The target is the antibiotic biosynthesis monooxygenase from Paracoccaceae, and the binder is an antibody Fv with one heavy and one light chain, each numbered sequentially along the sequence shown.

Target: MAHVMITHSVADFGTWQQAFVDALPMRQEAGEKSAQIFRDAGDPNTITGLFEWDSADRAKEYVTSARLRTAMEGAGVTSQPQVTFLDGA

Starting antibody: VH: QVQLQQSGAEVKKPGESLKISCEASGYDFTGHLMGWVRQMPGKGLEWMGIIHPKNSGTRYSPPFQGQVTITADRSITTAYLEWSSLKASDTAMYYCARLIIWYNPNDPAPWGQGTLVTVSS VL: DIQMTQSPDSLAVSLGERATINCESSQTLYQSYIDKNNLAWYQQKPGQPPKLLISWASNRQSGVPDRFSGSGSGTSFTLTISSLQAEDVAVYYCQQNVNKDYTFGQGTRLEIK

The predicted pose of the binder on its target:
């Protein structure tokens, strides 16, 4: 079990959120086990997700995939994601 | 063939309104971000803001927030940049360009040909 | 807010000689999860829109001549033209694509000596 924290900005939260919900089957197939989504208090269009994944290798394969990049562009993501891989304590 | 075709040059007076256009073709207009870049005479390039055409969501660079309006018409795959009241300092070349956050070697990274806007009394 | 500073502001180089343009960022452009630096180089010839030459600091875009190369990491990057051609007369811009500001450097004017 691995944890990944991802932060990026979006053009419109509602549109991004719907695309994110719609992509759940794709993320589950790739190894995602859970997701928590937070909006930055100072800029609510900056989004941080905290995810649990089957493994760090599977999470890295997904976050670097062309499939995710296409989905992010279609969802109106406006910045490069900042990605932090975390181990359990 | 991916192309961005901009409207023609404009000569305006201070205080006049203006709306310039950027027509996209050859790709899925709603699946990508579109933005506008200003180049003042003899100066460098500045991103002004972007639009997600699918839902018209926009983000503006701080100097341009409240100074211009970016819109899109999905039915004719066209983005717009609009001023309600032009100033002489708005004299510049304006480019539309597809914003790309994930570059790859084969992405054309299209830019429009530019629209020269001249504002003088 | 990431500041991008190029040097020199202008340079003149003889045909066939090496041209070197530097770009410094106020913050790192390195993205560790993909082991890449998110720095682009654009060429703008007189009267033309900018053209993407180099992405990810060192990856030549399709159709860009081999004489163009990019290098560097972190906060310091270099565009090199190994053998200058007349058609390379242009203004060159670096650009960061790490955050939502998409900041360009101020540009470097390259001329034939």
């Amino acid at each position: 079990m691995a944890h990944v924290m991802i932060t990026h900005s979006v053009a419109d939260f509602g549109t991004w959120q719907q695309a994110f919900v719609d992509a759940l089957p794709m993320r589950q197939e790739a190894g995602e086990k859970s997701a928590q989504i937070f909006r930055d208090a100072g800029d609510p269009n900056t989004i941080t997700g905290l995810f649990e994944w089957d493994s760090a290798d599977r999470a890295k394969e997904y976050v670097t995939s062309a499939r995710l990049r296409t989905a992010m562009e279609g969802a109106g993501v406006t910045s490069q994601p900042q990605v932090t891989f975390l181990d359990g304590a | 063939q991916v192309q961005l075709q901009q409207s023609g040059a404009e000569v305006k007076k201070p205080g006049e309104s203006l709306k310039i256009s950027c027509e996209a073709s050859g790709y899925d207009f709603t699946g990508h971000l579109m933005g506008w870049v200003r180049q003042m005479p003899g100066k460098g390039l500045e991103w002004m803001g972007i639009i997600h055409p699918k839902n018209s969501g926009t983000r503006y660079s701080p100097p341009f927030q409240g100074q211009v309006t970016i819109t899109a018409d999905r039915s004719i795959t066209t983005a717009y940049l609009e001023w309600s009241s032009l100033k002489a300092s708005d004299t510049a070349m304006y480019y539309c360009a597809r914003l790309i956050i994930w570059y790859n070697p084969n992405d054309p990274a299209p830019w429009g040909q530019g629209t020269l806007v001249t504002v003088s009394s | 807010d990431i500041q991008m500073t190029q040097s020199p502001d202008s340079l003149a180089v003889s045909l066939g000689e090496r041209a070197t343009i530097n770009c410094e960022s106020s913050q790192t452009l390195y993205q560790s999860y993909i082991d890449k630096n998110n720095l682009a180089w654009y060429q703008q010839k007189p009267g033309q829109p900018p053209k993407l030459l180099i992405s990810w600091a060192s990856n030549r875009q399709s159709g860009v001549p081999d004489r163009f190369s990019g290098s560097g990491s972190g906060t310091s990057f270099t565009l090199t033209i190994s053998s200058l051609q007349a058609e390379d007369v242009a203004v060159y811009y670096c650009q960061q694509n790490v955050n939502k500001d998409y900041t360009f450097g101020q540009g470097t004017r390259l001329e034939i000596k």

Every structure and effect described here is a plausible but untested prediction from a structural model, not a measurement.

## Mutant 1: light Tyr33 to phenylalanine

With light tyrosine 33 to phenylalanine, the predicted grip on the target is looser than before. Tyr33, in the first light-chain CDR, packs against the target's Val63, Thr64, Val83 and Phe85. Phe33 keeps all of these except Phe85. The mutation removes only a hydroxyl, so that polar group probably matters in this mostly apolar patch. The template keeps Tyr33.

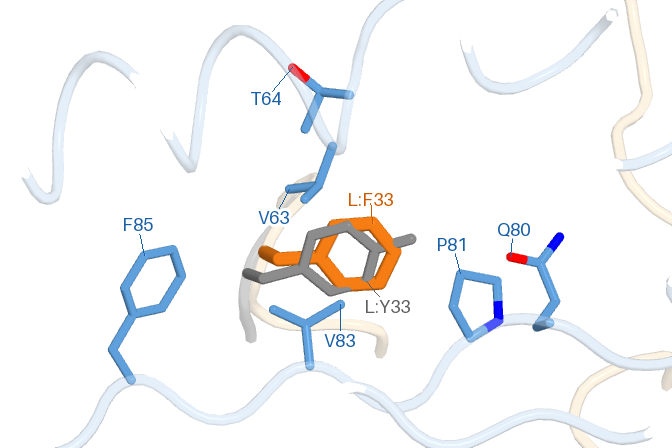
Light Tyr33 to phenylalanine near target Val63, Thr64, Val83 and Phe85, with the old side chain in gray, the new one in orange and target residues in blue. These views use one predicted model apiece and draw its polar contacts as dashes; some don't hold up in repeat predictions, and the text doesn't count them.

## Mutant 2: light Tyr33 to phenylalanine, Ile34 to alanine and Lys100 to serine

For the binder in complex with the target, the combination of light tyrosine 33 to phenylalanine, isoleucine 34 to alanine and lysine 100 to serine is predicted to be a strongly affinity-reducing change. In the template, Ile34 packs on the target's Thr64 beside the Tyr33 patch, while Lys100, in the third light CDR, makes only marginal contact. The model gives no reliable pose for the mutant, so its new contacts cannot be read. Trimming Ile34 to alanine may cost apolar surface, but the three effects cannot be separated. None is carried forward.

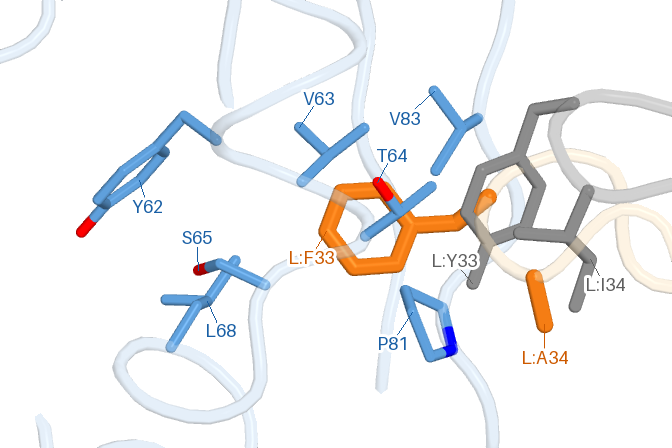
Light Tyr33 to phenylalanine and Ile34 to alanine, laid onto the earlier design's pose near target Val63, Thr64 and Val83.

## Mutant 3: heavy Leu33 to tyrosine

Following heavy leucine 33 to tyrosine, the target is predicted to be bound far worse than by the template. Leu33 sits in the first heavy CDR and packs on the target's Thr78. The tyrosine mutant has no dependable modelled pose. Tyrosine is larger and more polar than leucine, and its bulk may not fit in this spot. Leu33 stays.

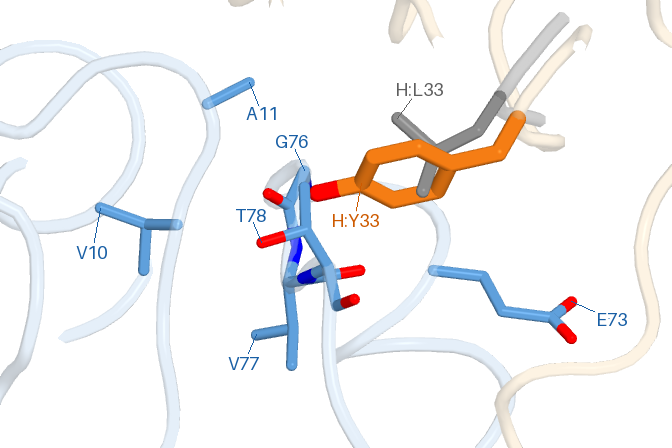
Heavy Leu33 to tyrosine, laid onto the earlier design's pose near target Val10, Ala11, Val77 and Thr78.

## Mutant 4: heavy Asn55 to histidine, light Gln31 to histidine and light Tyr33 to lysine

Flag on heavy asparagine 55 to histidine with light glutamine 31 to histidine and light tyrosine 33 to lysine: possible affinity loss, and a large one by prediction. In the template, heavy Asn55 hydrogen-bonds to the target's Asp12 and Thr15. Light Gln31 packs on Gln80 and bonds to the backbone of Pro81, and light Tyr33 covers the apolar patch. No trustworthy pose emerges for the mutant. A charged lysine in place of an aromatic ring is a likely problem beside Val63, Val83 and Phe85, though the blame cannot be assigned. The template is unchanged.

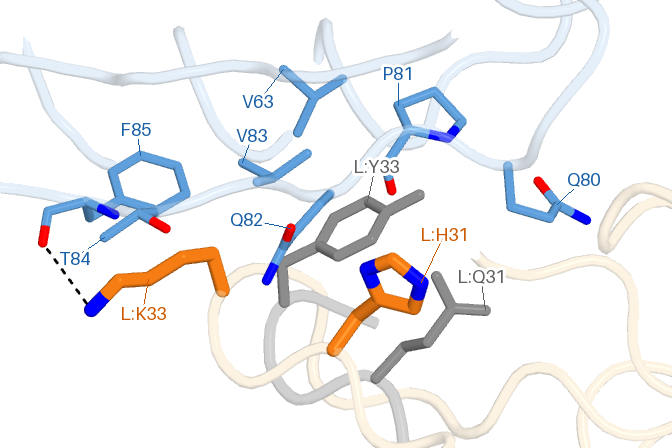
Light Tyr33 to lysine and Gln31 to histidine near target Val63, Gln80, Pro81, Val83 and Phe85.

## Mutant 5: heavy His52 to valine, heavy Asn55 to glutamine and light Val98 to threonine

This binder carries heavy histidine 52 to valine, heavy asparagine 55 to glutamine and light valine 98 to threonine, and is predicted to match the template in binding the target. His52, in the second heavy CDR, loses its hydrogen bond to the backbone of the target's Gly74, and Val52 keeps only Gly76. Gln55 leaves Asp12 but bonds to the backbone of Gly74 and Ala75. Heavy Arg59 also loses its salt bridge with Asp43. Light residue 98 touches little either way. The new bonds from Gln55 may offset some of these losses. The template does not change.

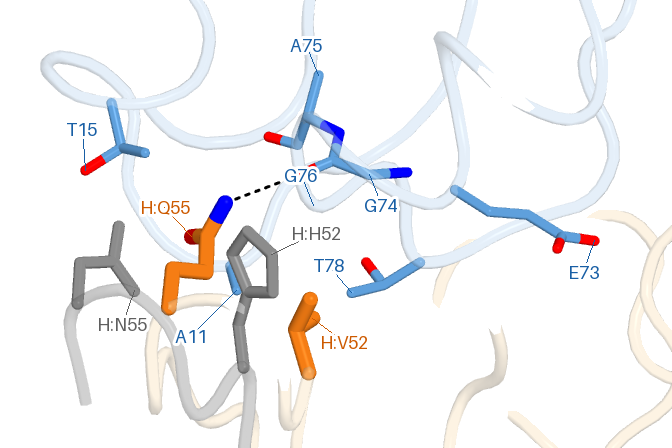
Heavy His52 to valine and Asn55 to glutamine near target Thr15, Gly74, Ala75 and Gly76.

## Mutant 6: heavy Trp102 to arginine

With heavy tryptophan 102 to arginine, the predicted grip on the target is much looser than before. Trp102, in the third heavy CDR, packs on the target's Arg69 and Pro81. The arginine mutant yields no convincing pose. A positive charge next to the target's own Arg69 would be expected to repel, and the broad aromatic surface is gone. Trp102 is retained.

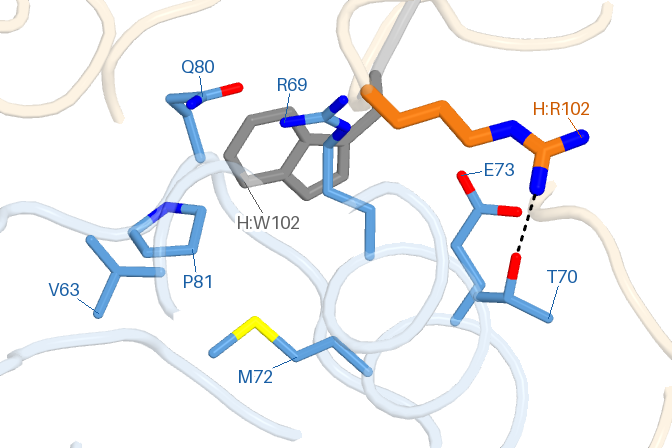
Heavy Trp102 to arginine near target Arg69, Met72, Glu73, Gln80 and Pro81.

## Mutant 7: heavy Ile50 to leucine

For the binder in complex with the target, heavy isoleucine 50 to leucine is predicted to be an affinity-neutral change. Ile50, in the second heavy CDR, only grazes the target's Ala11 and Thr78, whereas Leu50 packs on Thr78. Elsewhere, heavy Asn55 loses its hydrogen bond to Asp12. The two side chains are alike in size and both apolar, which probably explains the small effect. The template keeps Ile50.

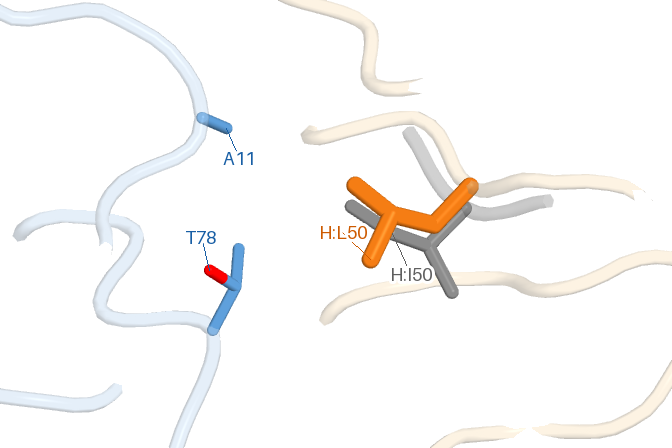
Heavy Ile50 to leucine near target Ala11 and Thr78.

## Mutant 8: light Asn38 to aspartate

Following light asparagine 38 to aspartate, the target is predicted to be bound better than by the template. Asn38, in the first light CDR, packs on the target's Gln80. Asp38 keeps that packing and adds a hydrogen bond to the same residue, a likely source of the gain. Nearby, light Gln31 gains a bond to Gln82 and heavy Trp102 now packs on Val77, while heavy Arg59 gives up its packing on Thr78. Asp38 is carried forward in the new template.

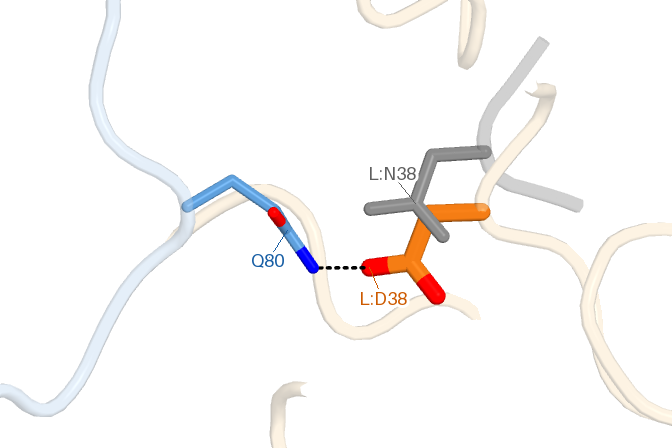
Light Asn38 to aspartate beside target Gln80.

## Mutant 9: heavy Ile101 to arginine

Flag on heavy isoleucine 101 to arginine: possible affinity loss, predicted to be large. Ile101, in the third heavy CDR, packs on the target's Thr78, Ser79 and Gln80, and its backbone hydrogen-bonds to Gln80. For Arg101 the model finds no pose worth reading. A long, charged side chain is probably a poor substitute for a compact apolar one here. Ile101 stays in the template.

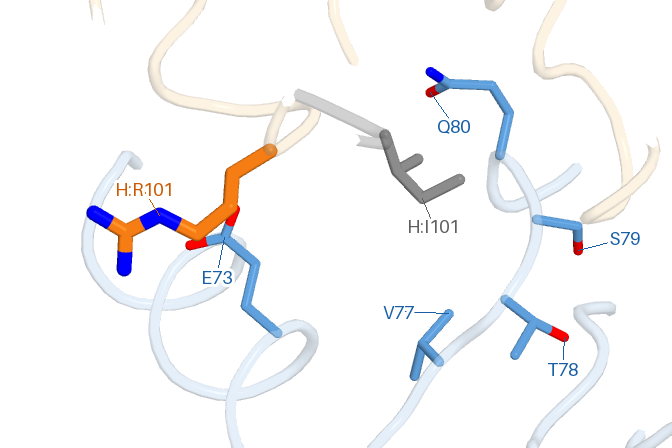
Heavy Ile101 to arginine, laid onto the earlier design's pose near target Val77, Thr78, Ser79 and Gln80.

## Mutant 10: heavy His52 to phenylalanine

Here the binder carries heavy histidine 52 to phenylalanine, and is predicted to match the template in binding the target. The His52 side chain bonds to the backbone of the target's Gly74 and packs on Ala75 and Gly76. Phe52 cannot make that bond, but it packs on all three residues. Heavy Lys54 now bonds to the Gly74 backbone instead, which may balance the loss. The template keeps His52.

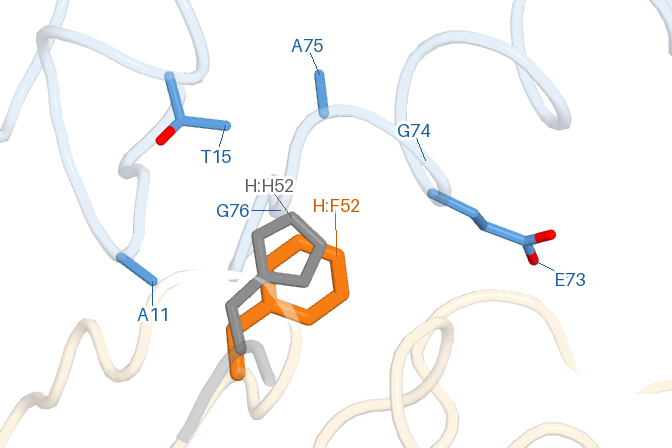
Heavy His52 to phenylalanine near target Gly74, Ala75 and Gly76.

## Mutant 11: light Asp38 to tyrosine

With light aspartate 38 to tyrosine, the predicted grip on the target is much looser than before. Tyr38 still packs on the target's Gln80 but loses Asp38's hydrogen bond to it. The disturbance spreads: heavy Trp102 loses its own bond to Gln80 and its packing on Val77, and light Gln31 no longer packs on Gln80. The bulk of tyrosine may be what displaces these neighbors. Asp38 remains.

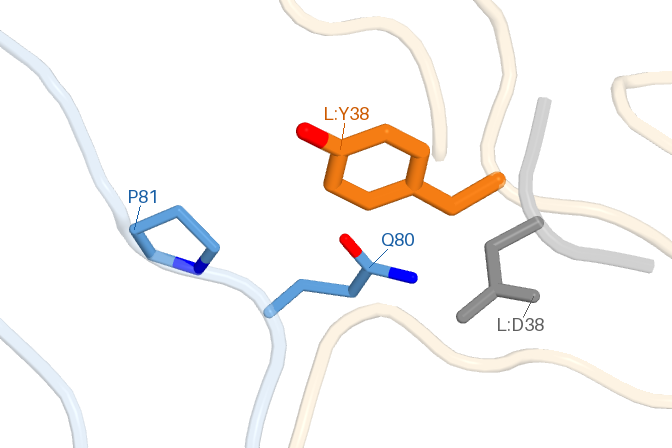
Light Asp38 to tyrosine near target Gln80 and Pro81.

## Mutant 12: light Asp38 to methionine

For the binder in complex with the target, light aspartate 38 to methionine is predicted to be an affinity-reducing change. Met38 packs on the target's Gln80 but, being apolar, cannot replace the aspartate's hydrogen bond, which is the likeliest cost. Heavy Trp102 also exchanges its bond to Gln80 for packing on it, and light Tyr102 stops packing on Thr78. A new bond from heavy His32 to Glu73 does not appear to compensate. Asp38 is kept again.

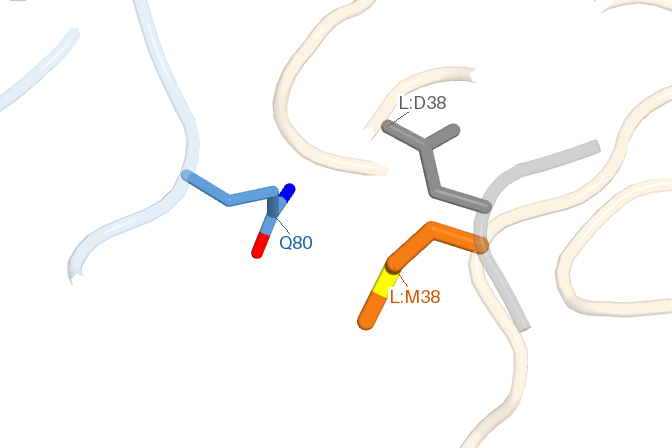
Light Asp38 to methionine beside target Gln80.

## Mutant 13: heavy Asn55 to serine

Following heavy asparagine 55 to serine, the target is predicted to be bound better than by the template. Asn55, in the second heavy CDR, packs on the target's Asp12 and Thr15 and hydrogen-bonds to Thr15. Ser55 keeps the packing but loses the bond. Heavy Arg59 regains packing on Thr78, while light Tyr102 loses its own. These contacts do not clearly account for the gain; a smaller polar side chain may simply fit better. Ser55 joins Asp38 in the template.

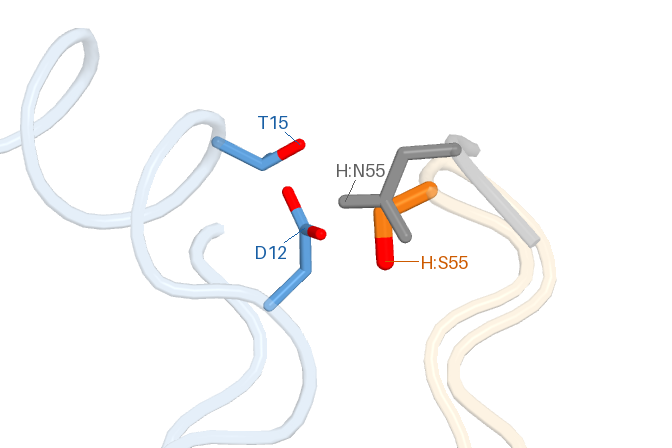
Heavy Asn55 to serine near target Asp12 and Thr15.

## Mutant 14: heavy Ser55 to leucine

Flag on heavy serine 55 to leucine: possible affinity loss, again predicted to be large. Leu55 still packs on the target's Thr15 but leaves Asp12. Heavy Arg59 loses its bond to the backbone of Val10 and its packing on Thr78. A new salt bridge between light Lys100 and Asp43 does not rescue the mutant. A bulky apolar side chain is probably unwelcome beside the charged Asp12. Ser55 stays.

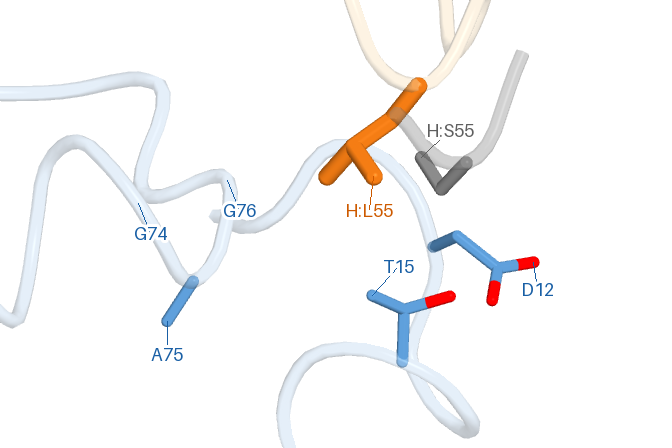
Heavy Ser55 to leucine near target Asp12, Thr15 and Gly74.

## Mutant 15: heavy Ile101 to proline

This binder carries heavy isoleucine 101 to proline, and is predicted to underperform the template in binding the target. Ile101 packs on the target's Thr78, Ser79 and Gln80; Pro101 gives up all three and merely brushes Glu73. Heavy Trp102 picks up Ser79 but loses its hydrogen bond to Gln80. Proline's rigid ring may force the loop into a different shape. The template retains Ile101.

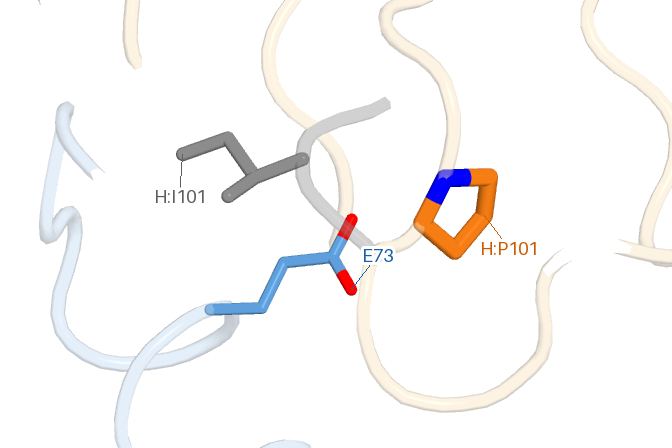
Heavy Ile101 to proline near target Glu73, with the old binder laid onto the new pose.

## Mutant 16: heavy His52 to phenylalanine, light Ile34 to leucine and light Val98 to tyrosine

With heavy histidine 52 to phenylalanine, light isoleucine 34 to leucine and light valine 98 to tyrosine, the predicted grip on the target is tighter than before. Phe52 packs on the target's Gly74, Ala75 and Gly76, and heavy Lys54 again bonds to the Gly74 backbone. Leu34 keeps Ile34's packing on Thr64. The most visible change is in the third light CDR, where Val98 barely reaches the target but Tyr98 packs on Gln82 and hydrogen-bonds to it through both backbone and side chain. That may drive much of the gain, but the three mutations are not separated. All three enter the template.

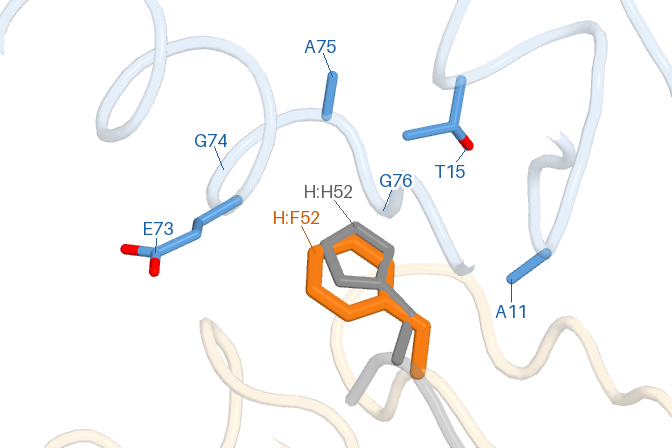
Heavy His52 to phenylalanine near target Gly74, Ala75 and Gly76.

## Mutant 17: heavy Trp102 to phenylalanine, light Gln31 to leucine and light Asn97 to threonine

For the binder in complex with the target, the set of heavy tryptophan 102 to phenylalanine, light glutamine 31 to leucine and light asparagine 97 to threonine is predicted to be an affinity-neutral change. Phe102 still packs on the target's Arg69, Met72, Glu73 and Pro81 but loses contact with Gln80. Leu31 packs on Gln80 without Gln31's bond to Gln82, and residue 97 hardly matters in either form. A backbone bond from heavy Ile101 to Gln80 and a salt bridge from light Lys100 to Asp43 may offset the losses. The template is unchanged.

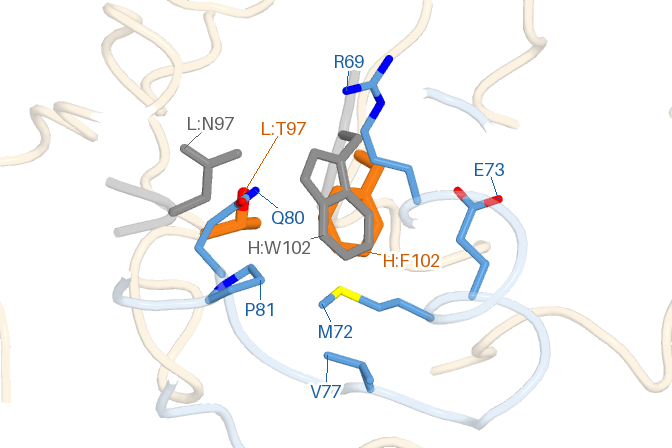
Heavy Trp102 to phenylalanine and light Asn97 to threonine near target Arg69, Met72, Glu73, Gln80 and Pro81.

## Mutant 18: heavy Trp102 to phenylalanine

Following heavy tryptophan 102 to phenylalanine alone, the target is predicted to be bound about as well as by the template. Phe102 again keeps the target's Arg69, Met72, Glu73 and Pro81 and drops Gln80, while the backbone of heavy Ile101 gains a bond to Gln80. Light Gln31 and Tyr33 each lose a contact with Gln80. An aromatic ring of either size seems to be enough here. Trp102 stays.

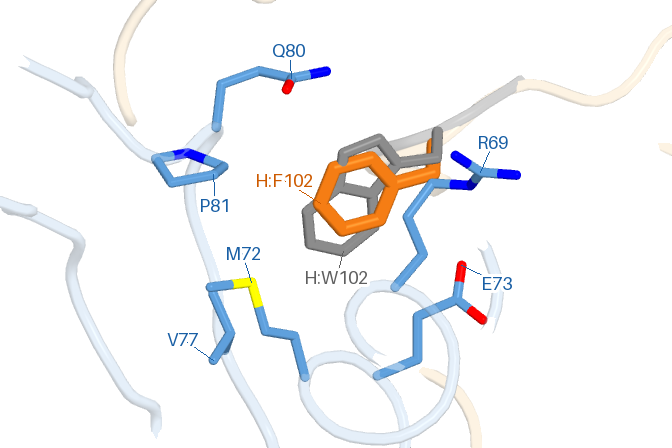
Heavy Trp102 to phenylalanine near target Arg69, Met72, Glu73, Gln80 and Pro81.

## The best design and what this target wants

The best design is the sixteenth mutant, with heavy Phe52 and Ser55 and light Leu34, Asp38 and Tyr98. It is predicted to bind far better than the starting antibody.

Best antibody: VH: QVQLQQSGAEVKKPGESLKISCEASGYDFTGHLMGWVRQMPGKGLEWMGIIFPKSSGTRYSPPFQGQVTITADRSITTAYLEWSSLKASDTAMYYCARLIIWYNPNDPAPWGQGTLVTVSS VL: DIQMTQSPDSLAVSLGERATINCESSQTLYQSYLDKNDLAWYQQKPGQPPKLLISWASNRQSGVPDRFSGSGSGTSFTLTISSLQAEDVAVYYCQQNYNKDYTFGQGTRLEIK

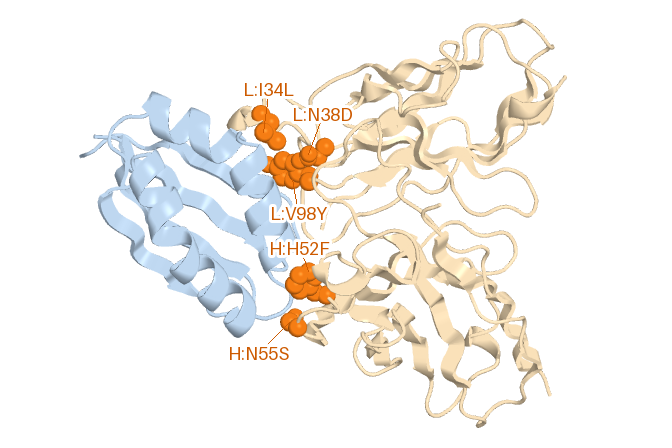
The whole complex, with the target in pale blue, the binder in pale orange and the side chains that differ from the start as orange spheres.

The predictions favor a binder that centers on the target's Thr78 to Gln82 stretch. Heavy position 101 wants a compact apolar residue: isoleucine holds, while proline and arginine both lose. Heavy 102 wants an aromatic ring, tryptophan or phenylalanine, and not a positive charge near Arg69. Heavy 33 favors leucine over tyrosine, and heavy 50 accepts isoleucine or leucine.

In the light chain, position 38 does best with aspartate, which bonds to Gln80; asparagine, methionine and tyrosine all rank lower. Position 33 favors tyrosine over phenylalanine, and lysine appears only in a combination that fails. Tyrosine at 98 looks promising for reaching Gln82, though it was tried only alongside two other mutations.

Around Asp12 and Thr15, heavy 55 favors a small polar serine over asparagine, and leucine should be avoided. Heavy 52, facing Gly74 to Gly76, tolerates histidine or phenylalanine. Heavy Arg59, which can pair with Asp43, was never varied, so keeping it is a cautious choice rather than a tested one.